Student: What surface does this antibody Fv cover? Its target is a Gfo/Idh/MocA-like oxidoreductase C-terminal domain-containing protein from Lightbulbvirus.

Target: MIRLNKYYTISSDKNNWILNYEKERFDEVKGKTITSKDEWFFSKLEDALKNFINASIKDVEKGQTILDAINSAHETIKNVKWDK

Starting heavy chain (HC) and light chain (LC): VH: EVQLVESGGGLVQPGGSLRLSCAASGFNLEYYNIHWVRQAPGKGLEWVAYIFPEVDMISYADSVKGRFTISADTSKNTAYLQMNSLRAEDTAVYYCARTETEYVSYKGLDYWGQGTLVTVSS VL: DIQMTQSPSSLSASVGDRVTITCRASQSVYRYLAWYQQKPGKAPKLLIYSASTLQSGVPSRFSGSGSGTDFTLTISSLQPEDFATYYCQQGLSFPRTFGQGTKVEIK

The two are predicted to dock like this:
Amino acid sequence: MIRLNKYYTISSDKNNWILNYEKERFDEVKGKTITSKDEWFFSKLEDALKNFINASIKDVEKGQTILDAINSAHETIKNVKWDK
Amino acid sequence: EVQLVESGGGLVQPGGSLRLSCAASGFNLEYYNIHWVRQAPGKGLEWVAYIFPEVDMISYADSVKGRFTISADTSKNTAYLQMNSLRAEDTAVYYCARTETEYVSYKGLDYWGQGTLVTVSS
Amino acid sequence: DIQMTQSPSSLSASVGDRVTITCRASQSVYRYLAWYQQKPGKAPKLLIYSASTLQSGVPSRFSGSGSGTDFTLTISSLQPEDFATYYCQQGLSFPRTFGQGTKVEIK
């Protein structure tokens, strides 16, 4: 398992690369904190990483430029230890 | 109560466009997977598109890539399917449906709307 | 893409019969498999998720089994309201895919 950031990890099995997401959020309808989770299965690592980058730039509207968000995601990937 | 209501279907000529809406109530759409699934008259179910609005993760069936766009407006608790360059083979009842994200195991499409009919005909 | 193949495509049965429908995936979907029931003019209804877990409100005569590539939906004693079309669906990878359906008819 390789941690990309606070919310995302990459794992693998015999057949798949798996992008994993987990974040705690307050759900107003339930009136309590929930844990949002999901898993996305890809045959290629590059597809998993592309989807991570796309998800990570979602917050651009918070005053960051799109370029800053893209660069931050790329730096995260660049700093991952890929020695297996 | 959990409910999904589709709207925006109708008759359109080939090459035309429609926008479908999926209005959610009883849950916060942001935290759920939302899918569009279609069924041509007398045929089986065909998955069309997926969005997880919390992170804007999106996927499409090959048959609709480049023509259809799924989106969500979490302030309106509504998902959308923009359908462009419509073809006769897109004629179907279009359902929206959800899947939970609070658990690690696949929970299926637990709630479905009633469907909205799209007819693409000359 | 993962193809889902259901067998049979249709069957005729009497009230009280035990009915078995199979679903085969072209590659392992682990336990990421759901079963749906659909009646004419209605939206599909979730019966079974995670291969074998019964959805709330679904009668206990419905059961699911299997993992990997081979899955079975069983109705232990068919009731009049069970005449419908049944679909399996894999939830592992994109695109999501359904089986072609199995129509259960009154004999």
């Amino acid at each position: 398992m390789i941690r990309l950031n606070k919310y995302y990890t990459i794992s693998s099995d015999k057949n798949n690369w798996i992008l994993n997401y987990e974040k705690e959020r307050f759900d107003e309808v339930k009136g309590k904190t929930i844990t949002s989770k999901d898993e996305w299965f890809f045959s290629k690592l590059e597809d998993a990483l592309k989807n991570f980058i796309n998800a990570s730039i979602k917050d651009v509207e918070k005053g960051q430029t799109i370029l800053d968000a893209i660069n931050s995601a790329h730096e995260t990937i660049k700093n991952v230890k890929w020695d297996k | 109560e959990v409910q999904l209501v589709e709207s925006g279907g109708g008759l359109v000529q080939p090459g035309g466009s429609l926008r479908l809406s999926c209005a959610a109530s009883g849950f916060n759409l942001e935290y759920y997977n939302i899918h569009w699934v279609r069924q041509a008259p007398g045929k089986g179910l065909e998955w069309v598109a997926y969005i997880f609005p919390e992170v804007d993760m999106i996927s499409y069936a090959d048959s609709v890539k480049g023509r259809f766009t799924i989106s969500a407006d979490t302030s309106k608790n509504t998902a959308y399917l923009q359908m462009n360059s419509l073809r006769a083979e897109d004629t179907a009842v279009y359902y929206c449906a959800r899947t939970e994200t609070e658990y690690v195991s696949y929970k299926g499409l637990d709630y479905w709307g009633q469907g909205t009919l799209v007819t693409v005909s000359s | 893409d993962i193809q889902m193949t259901q067998s049979p495509s249709s069957l005729s049965a009497s009230v009280g019969d035990r009915v078995t429908i199979t679903c085969r995936a072209s590659q392992s979907v682990y336990r990421y498999l759901a079963w749906y029931q659909q009646k004419p003019g209605k939206a599909p209804k979730l019966l079974i998720y995670s291969a074998s877990t019964l959805q709330s409100g679904v009668p206990s005569r419905f059961s699911g089994s299997g993992s990997g590539t081979d899955f079975t939906l069983t109705i232990s004693s068919l009731q009049p309201e069970d005449f419908a079309t049944y679909y399996c669906q894999q939830g592992l990878s994109f695109p999501r895919t359904f089986g072609q359906g199995t129509k259960v008819e009154i004999k």

Tutor: Mostly strands, plus neighbouring loops and a stretch of helix, with the target's aromatic Y21, W40 and F41 set among charged residues. Numbering runs sequentially along each chain. All structures and binding changes here are computed, not measured.

Student: Is binding worse after Y to W at LC position 30 and L to W at LC position 92?

Tutor: Yes, it is predicted to be far worse. LC Y30 hydrogen-bonds to target D13 and N16, and both original residues rest against target F41. The variant has no reliable pose; perhaps the tryptophans crowd that patch.

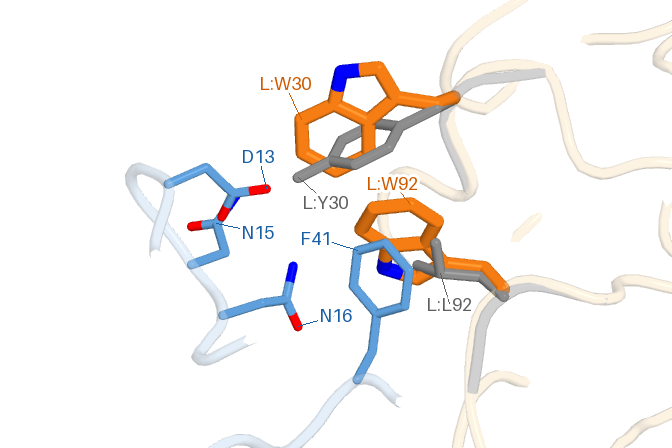
LC Y to W at 30 and L to W at 92, overlaid on the baseline pose near target D13, N16 and F41, with old side chains gray, new ones orange and target residues blue. Each close-up shows one of several predicted models, with close polar atoms joined by dashes; a bond that most other predictions lack is treated as absent in the text.

Student: Would Y to P at HC position 50 with V to I at HC position 55 loosen its grip?

Tutor: Yes, the predicted grip loosens sharply. HC Y50 hydrogen-bonds to target D38 and W40, while HC V55 lies against target Y21 and W40. No dependable pose emerges. Proline cannot make those bonds and may distort the backbone, though isoleucine could share the blame.

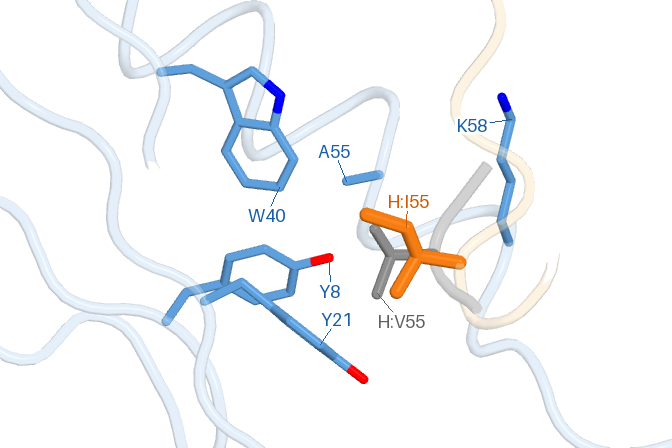
HC V to I at 55, near target Y21, W40 and K58.

Student: Estimate the effect of F to D at HC position 27 and Y to D at HC position 50.

Tutor: Likely a severe impairment of predicted binding. HC position 27 goes from grazing target V29 to placing a negative charge near target D27. The short aspartate at HC 50 loses tyrosine's hydrogen bonds. Both could hurt.

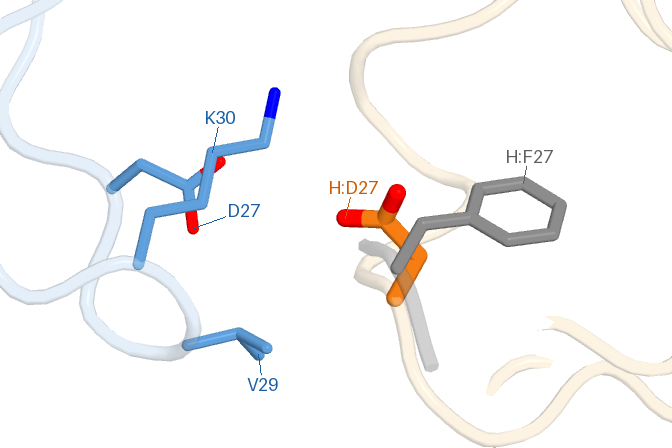
HC F to D at 27, near target D27, V29 and K30.

Student: Is it a poorer binder after G to Y at HC position 26 and Y to Q at HC position 50?

Tutor: Yes, the model has it binding worse. Either residue at HC 26 only brushes target V29. Glutamine at HC 50 is polar yet makes no lasting contact, suggesting that tyrosine's reach and rigidity matter.

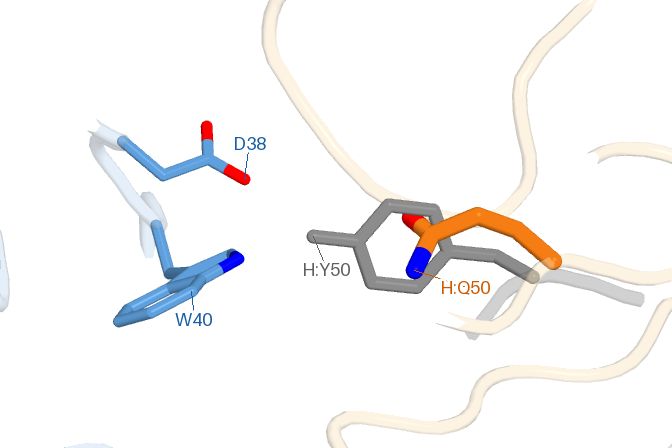
HC Y to Q at 50, near target D38 and W40.

Student: Would it lose grip with E to D at HC position 100 and V to Y at HC position 104?

Tutor: No, its predicted grip stays about the same. HC 100 loses a faint contact with target K30. Tyrosine keeps valine's packing on target K37, adds packing on E39 and hydrogen-bonds to E22. Extra contacts need not bring a net gain, and the baseline stands.

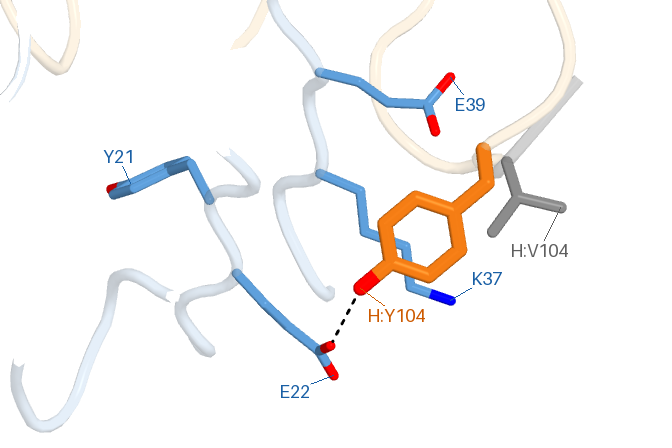
HC V to Y at 104, near target E22, K37 and E39.

Student: How do you rate Y to T at HC position 31 with F to W at HC position 52?

Tutor: Predicted binding suffers badly. HC Y31 covers target R25, D27 and I34, and HC F52 sits against target Y21, D38 and W40. The variant's pose is uncertain, so too little bulk at one site or too much at the other is only a guess.

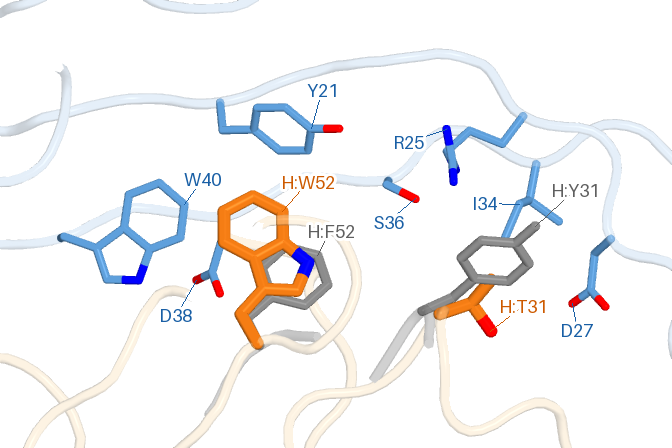
HC Y to T at 31 and F to W at 52, overlaid on the baseline pose near target Y21, R25, I34 and W40.

Student: Does it bind worse after N to S at HC position 28 and M to S at HC position 57?

Tutor: Yes, far worse in the prediction. HC 28 loses its hydrogen bond to target E28. Serine at HC 57 still touches target W40 and hydrogen-bonds to it, but lacks methionine's reach to N51. HC Y50 also loses its bond to target D38, so the damage may spread.

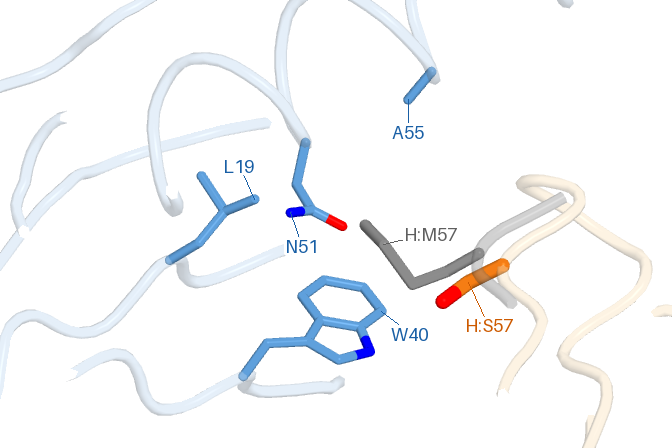
HC M to S at 57, near target W40 and N51.

Student: Would Y to F at HC position 50 and Y to D at LC position 30 weaken its hold?

Tutor: Yes, the modelled hold weakens greatly. Without the hydroxyl, HC 50 loses its hydrogen bonds and merely skims target W40. Aspartate at LC 30 gives up tyrosine's contacts, possibly repelled by target D13.

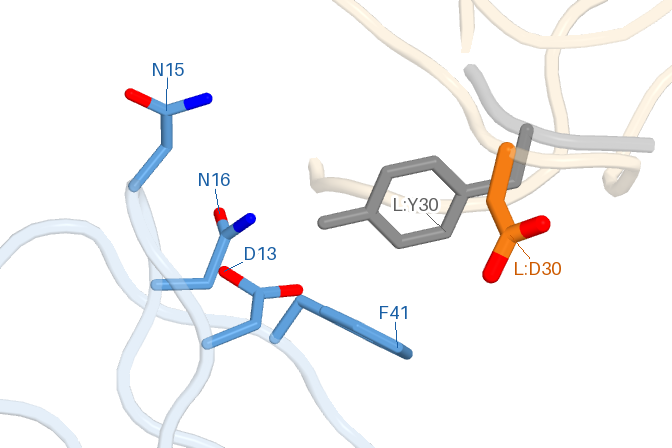
LC Y to D at 30, near target D13, N16 and F41.

Student: What is your estimate for Y to I at HC position 50 and E to L at HC position 100?

Tutor: A large drop in predicted binding. Neither new residue stays in touch with the target. Since HC E100 only grazes target K30, the lost hydrogen bonds to target D38 and W40 seem the likelier cause.

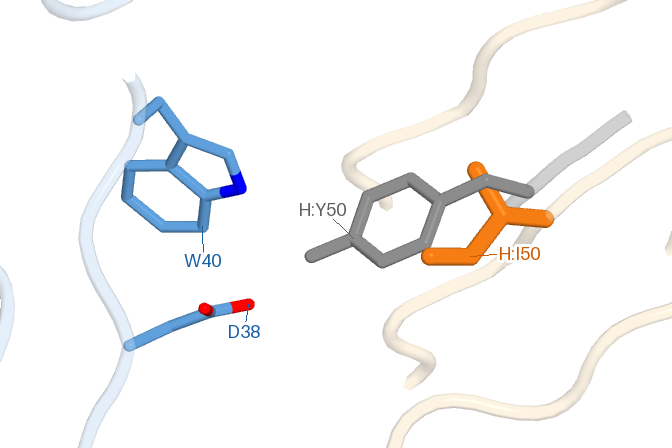
HC Y to I at 50, near target D38 and W40.

Student: Is it a worse binder after Y to L at HC position 31 and Y to R at LC position 30?

Tutor: No, it is predicted to bind better. Leucine keeps the packing on target R25, D27 and I34, giving up a hydrogen bond to the F26 backbone. Arginine trades tyrosine's hydrogen bonds for a salt bridge with target D13 while still lying against F41. That plausibly helps, though neither change is isolated. Both enter the baseline.

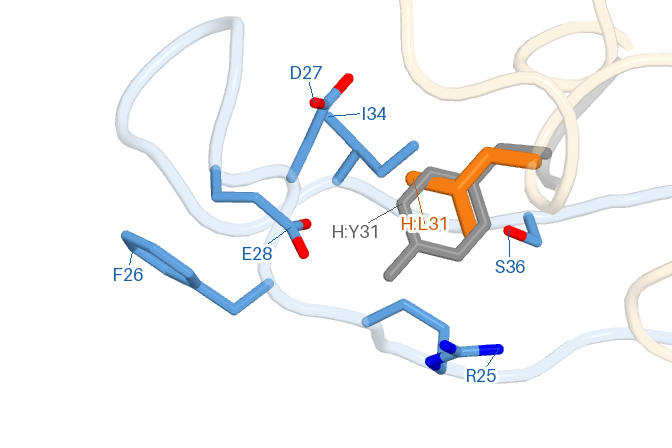
HC Y to L at 31, near target R25, F26, D27 and I34.

Student: Would its grip slip with E to N at HC position 100 and T to I at HC position 101?

Tutor: Yes, it is expected to loosen. HC 100 loses its light contact with target K30, and HC 101 its backbone-to-backbone hydrogen bond with target K37. Isoleucine has the same backbone groups, so the loop presumably shifts.

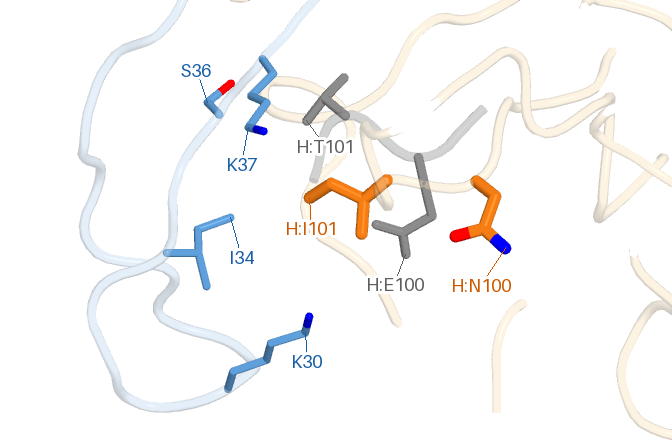
HC E to N at 100 and T to I at 101, near target K30 and K37.

Student: Estimate what E to Y at HC position 54 and Y to H at LC position 32 do.

Tutor: They likely impair modelled binding severely. HC E54 hydrogen-bonds to target Y21 and S36 and pairs with R25; LC Y32 hydrogen-bonds to target E39 and leans on F41. No trustworthy pose results, but tyrosine cannot supply glutamate's charge, and histidine shortens the reach at LC 32.

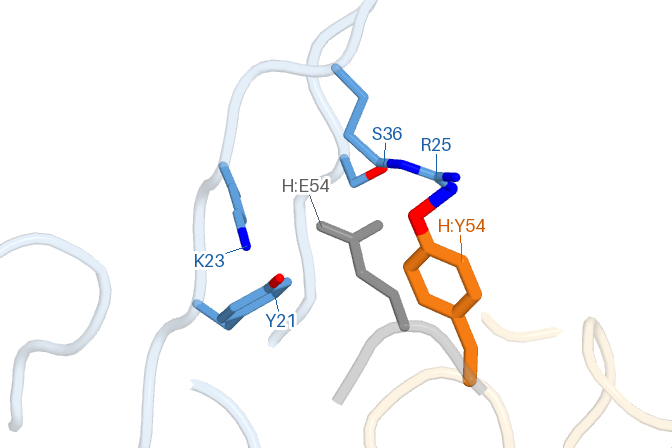
HC E to Y at 54, near target Y21, R25 and S36.

Student: Is binding poorer after E to N at HC position 54 and T to H at HC position 101?

Tutor: Yes, much poorer by prediction. Again the pose is unresolved. Asparagine can hydrogen-bond but cannot form the salt bridge with target R25, which hints that charge matters, although histidine may also disturb the backbone pairing with target K37.

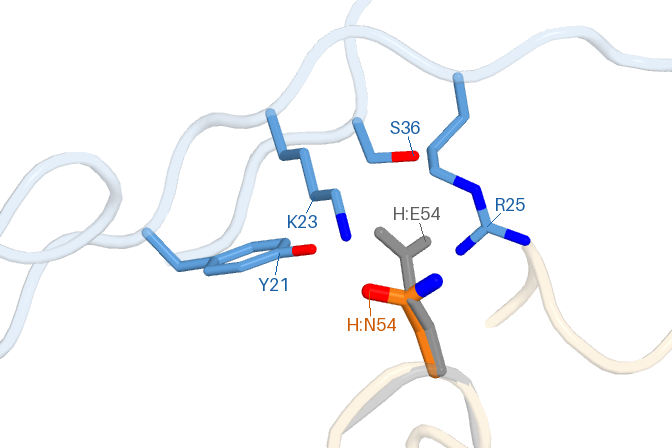
HC E to N at 54, overlaid on the baseline pose near target Y21, R25 and S36.

Student: Would G to F at HC position 26 and T to Q at HC position 101 cost it grip?

Tutor: Yes, the computed grip loosens. HC 26 still just brushes target V29, and glutamine keeps the backbone bond to target K37 while adding a hydrogen bond to D38. These contacts don't explain the loss.

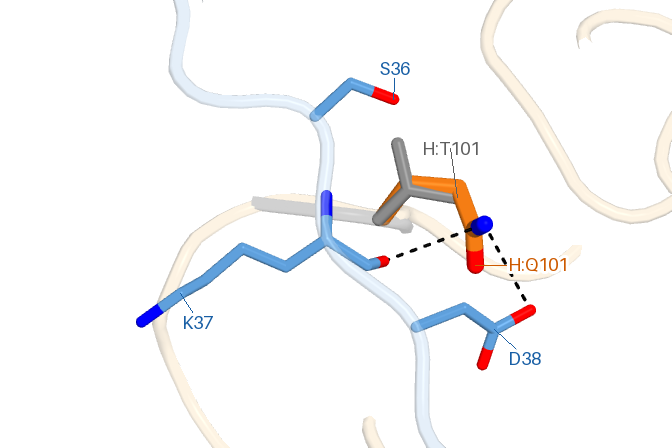
HC T to Q at 101, near target K37 and D38.

Student: How would you judge E to R at HC position 30 with R to Y at LC position 30?

Tutor: Likely an impairment of predicted binding. HC 30 swaps its salt bridge with target R25 for a like-charge encounter, and HC E54 loses its bond to target S36. LC 30 regains tyrosine's hydrogen bonds but surrenders the salt bridge with target D13. Either lost pairing could contribute.

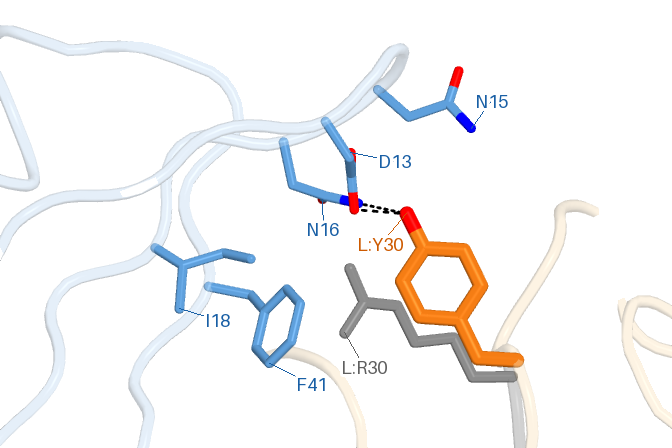
LC R to Y at 30, near target D13, N16 and F41.

Student: Does it bind worse after R to M at LC position 30 and L to P at LC position 92?

Tutor: Yes, predicted binding is far worse. Both positions still touch target F41, but neutral methionine cannot pair with D13. Packing alone seems insufficient, though proline may also strain its loop.

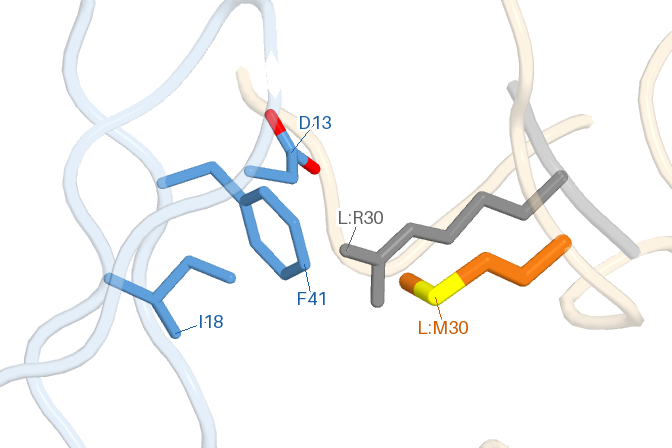
LC R to M at 30, near target D13 and F41.

Student: Would it lose hold with F to Y at HC position 27 and Y to V at HC position 103?

Tutor: Yes, its modelled hold slackens. HC 27 still grazes target V29, while HC 103 loses a slight contact with target K37. Elsewhere, HC Y32 gains a hydrogen bond to target K30 and LC F94 leaves target W40, so the effect may be indirect.

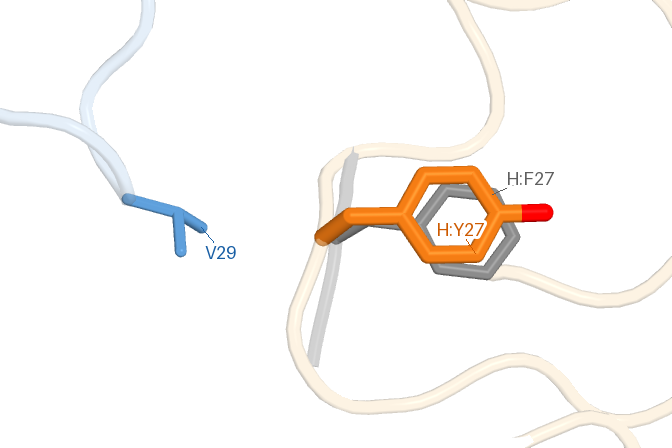
HC F to Y at 27, near target V29.

Student: Estimate the effect of Y to K at HC position 32 and E to D at HC position 54.

Tutor: They likely improve predicted binding, and both join the baseline. Aspartate keeps the hydrogen bonds to target Y21 and S36 and the salt bridge with R25, with less packing on R25. Lysine replaces a tyrosine that skims target D27 and K30, and sits near K30's like charge. The contacts don't explain the gain, though a shorter acid may pay less to be held still.

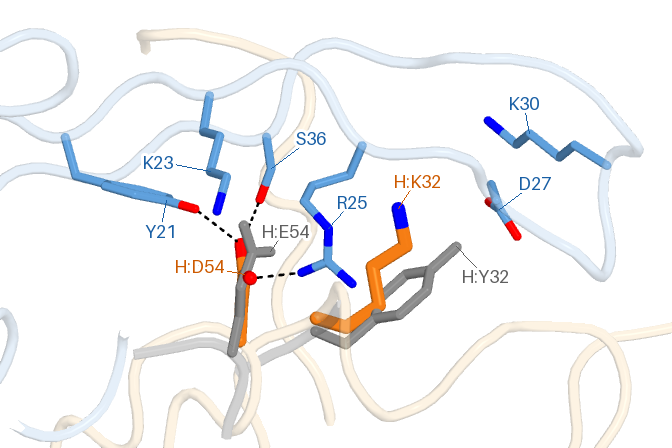
HC Y to K at 32 and E to D at 54, near target Y21, R25, K30 and S36.

Student: Which design is best overall?

Tutor: That one, which has a confidently modelled interface and is predicted to bind better than the start. It carries HC L31, K32 and D54, plus LC R30.

Final sequences: VH: EVQLVESGGGLVQPGGSLRLSCAASGFNLELKNIHWVRQAPGKGLEWVAYIFPDVDMISYADSVKGRFTISADTSKNTAYLQMNSLRAEDTAVYYCARTETEYVSYKGLDYWGQGTLVTVSS VL: DIQMTQSPSSLSASVGDRVTITCRASQSVRRYLAWYQQKPGKAPKLLIYSASTLQSGVPSRFSGSGSGTDFTLTISSLQPEDFATYYCQQGLSFPRTFGQGTKVEIK

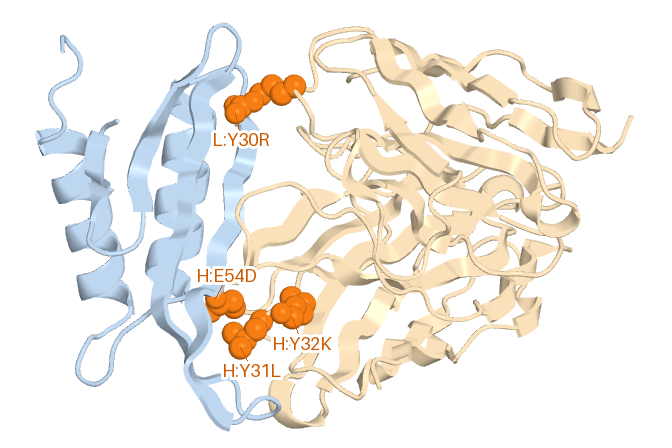
The final complex, with the target pale blue, the binder pale orange and the changed side chains as orange spheres.

Student: What does this target want from a binder?

Tutor: The predictions favor tyrosine at HC 50, hydrogen-bonding to target D38 and W40, with hydrophobic HC F52, V55 and M57 around W40. They favor acids at HC 30 and 54 facing target R25, and arginine at LC 30 pairing with target D13 beside F41. Leucine suffices at HC 31, HC T101 holds the backbone of target K37, and LC Y32 and L92 cover target F41.

They argue against replacing HC Y50, neutralizing HC 54, making HC 30 positive, or putting acids at HC 27 or LC 30. Every variant pairs changes, so each single-position preference remains an inference.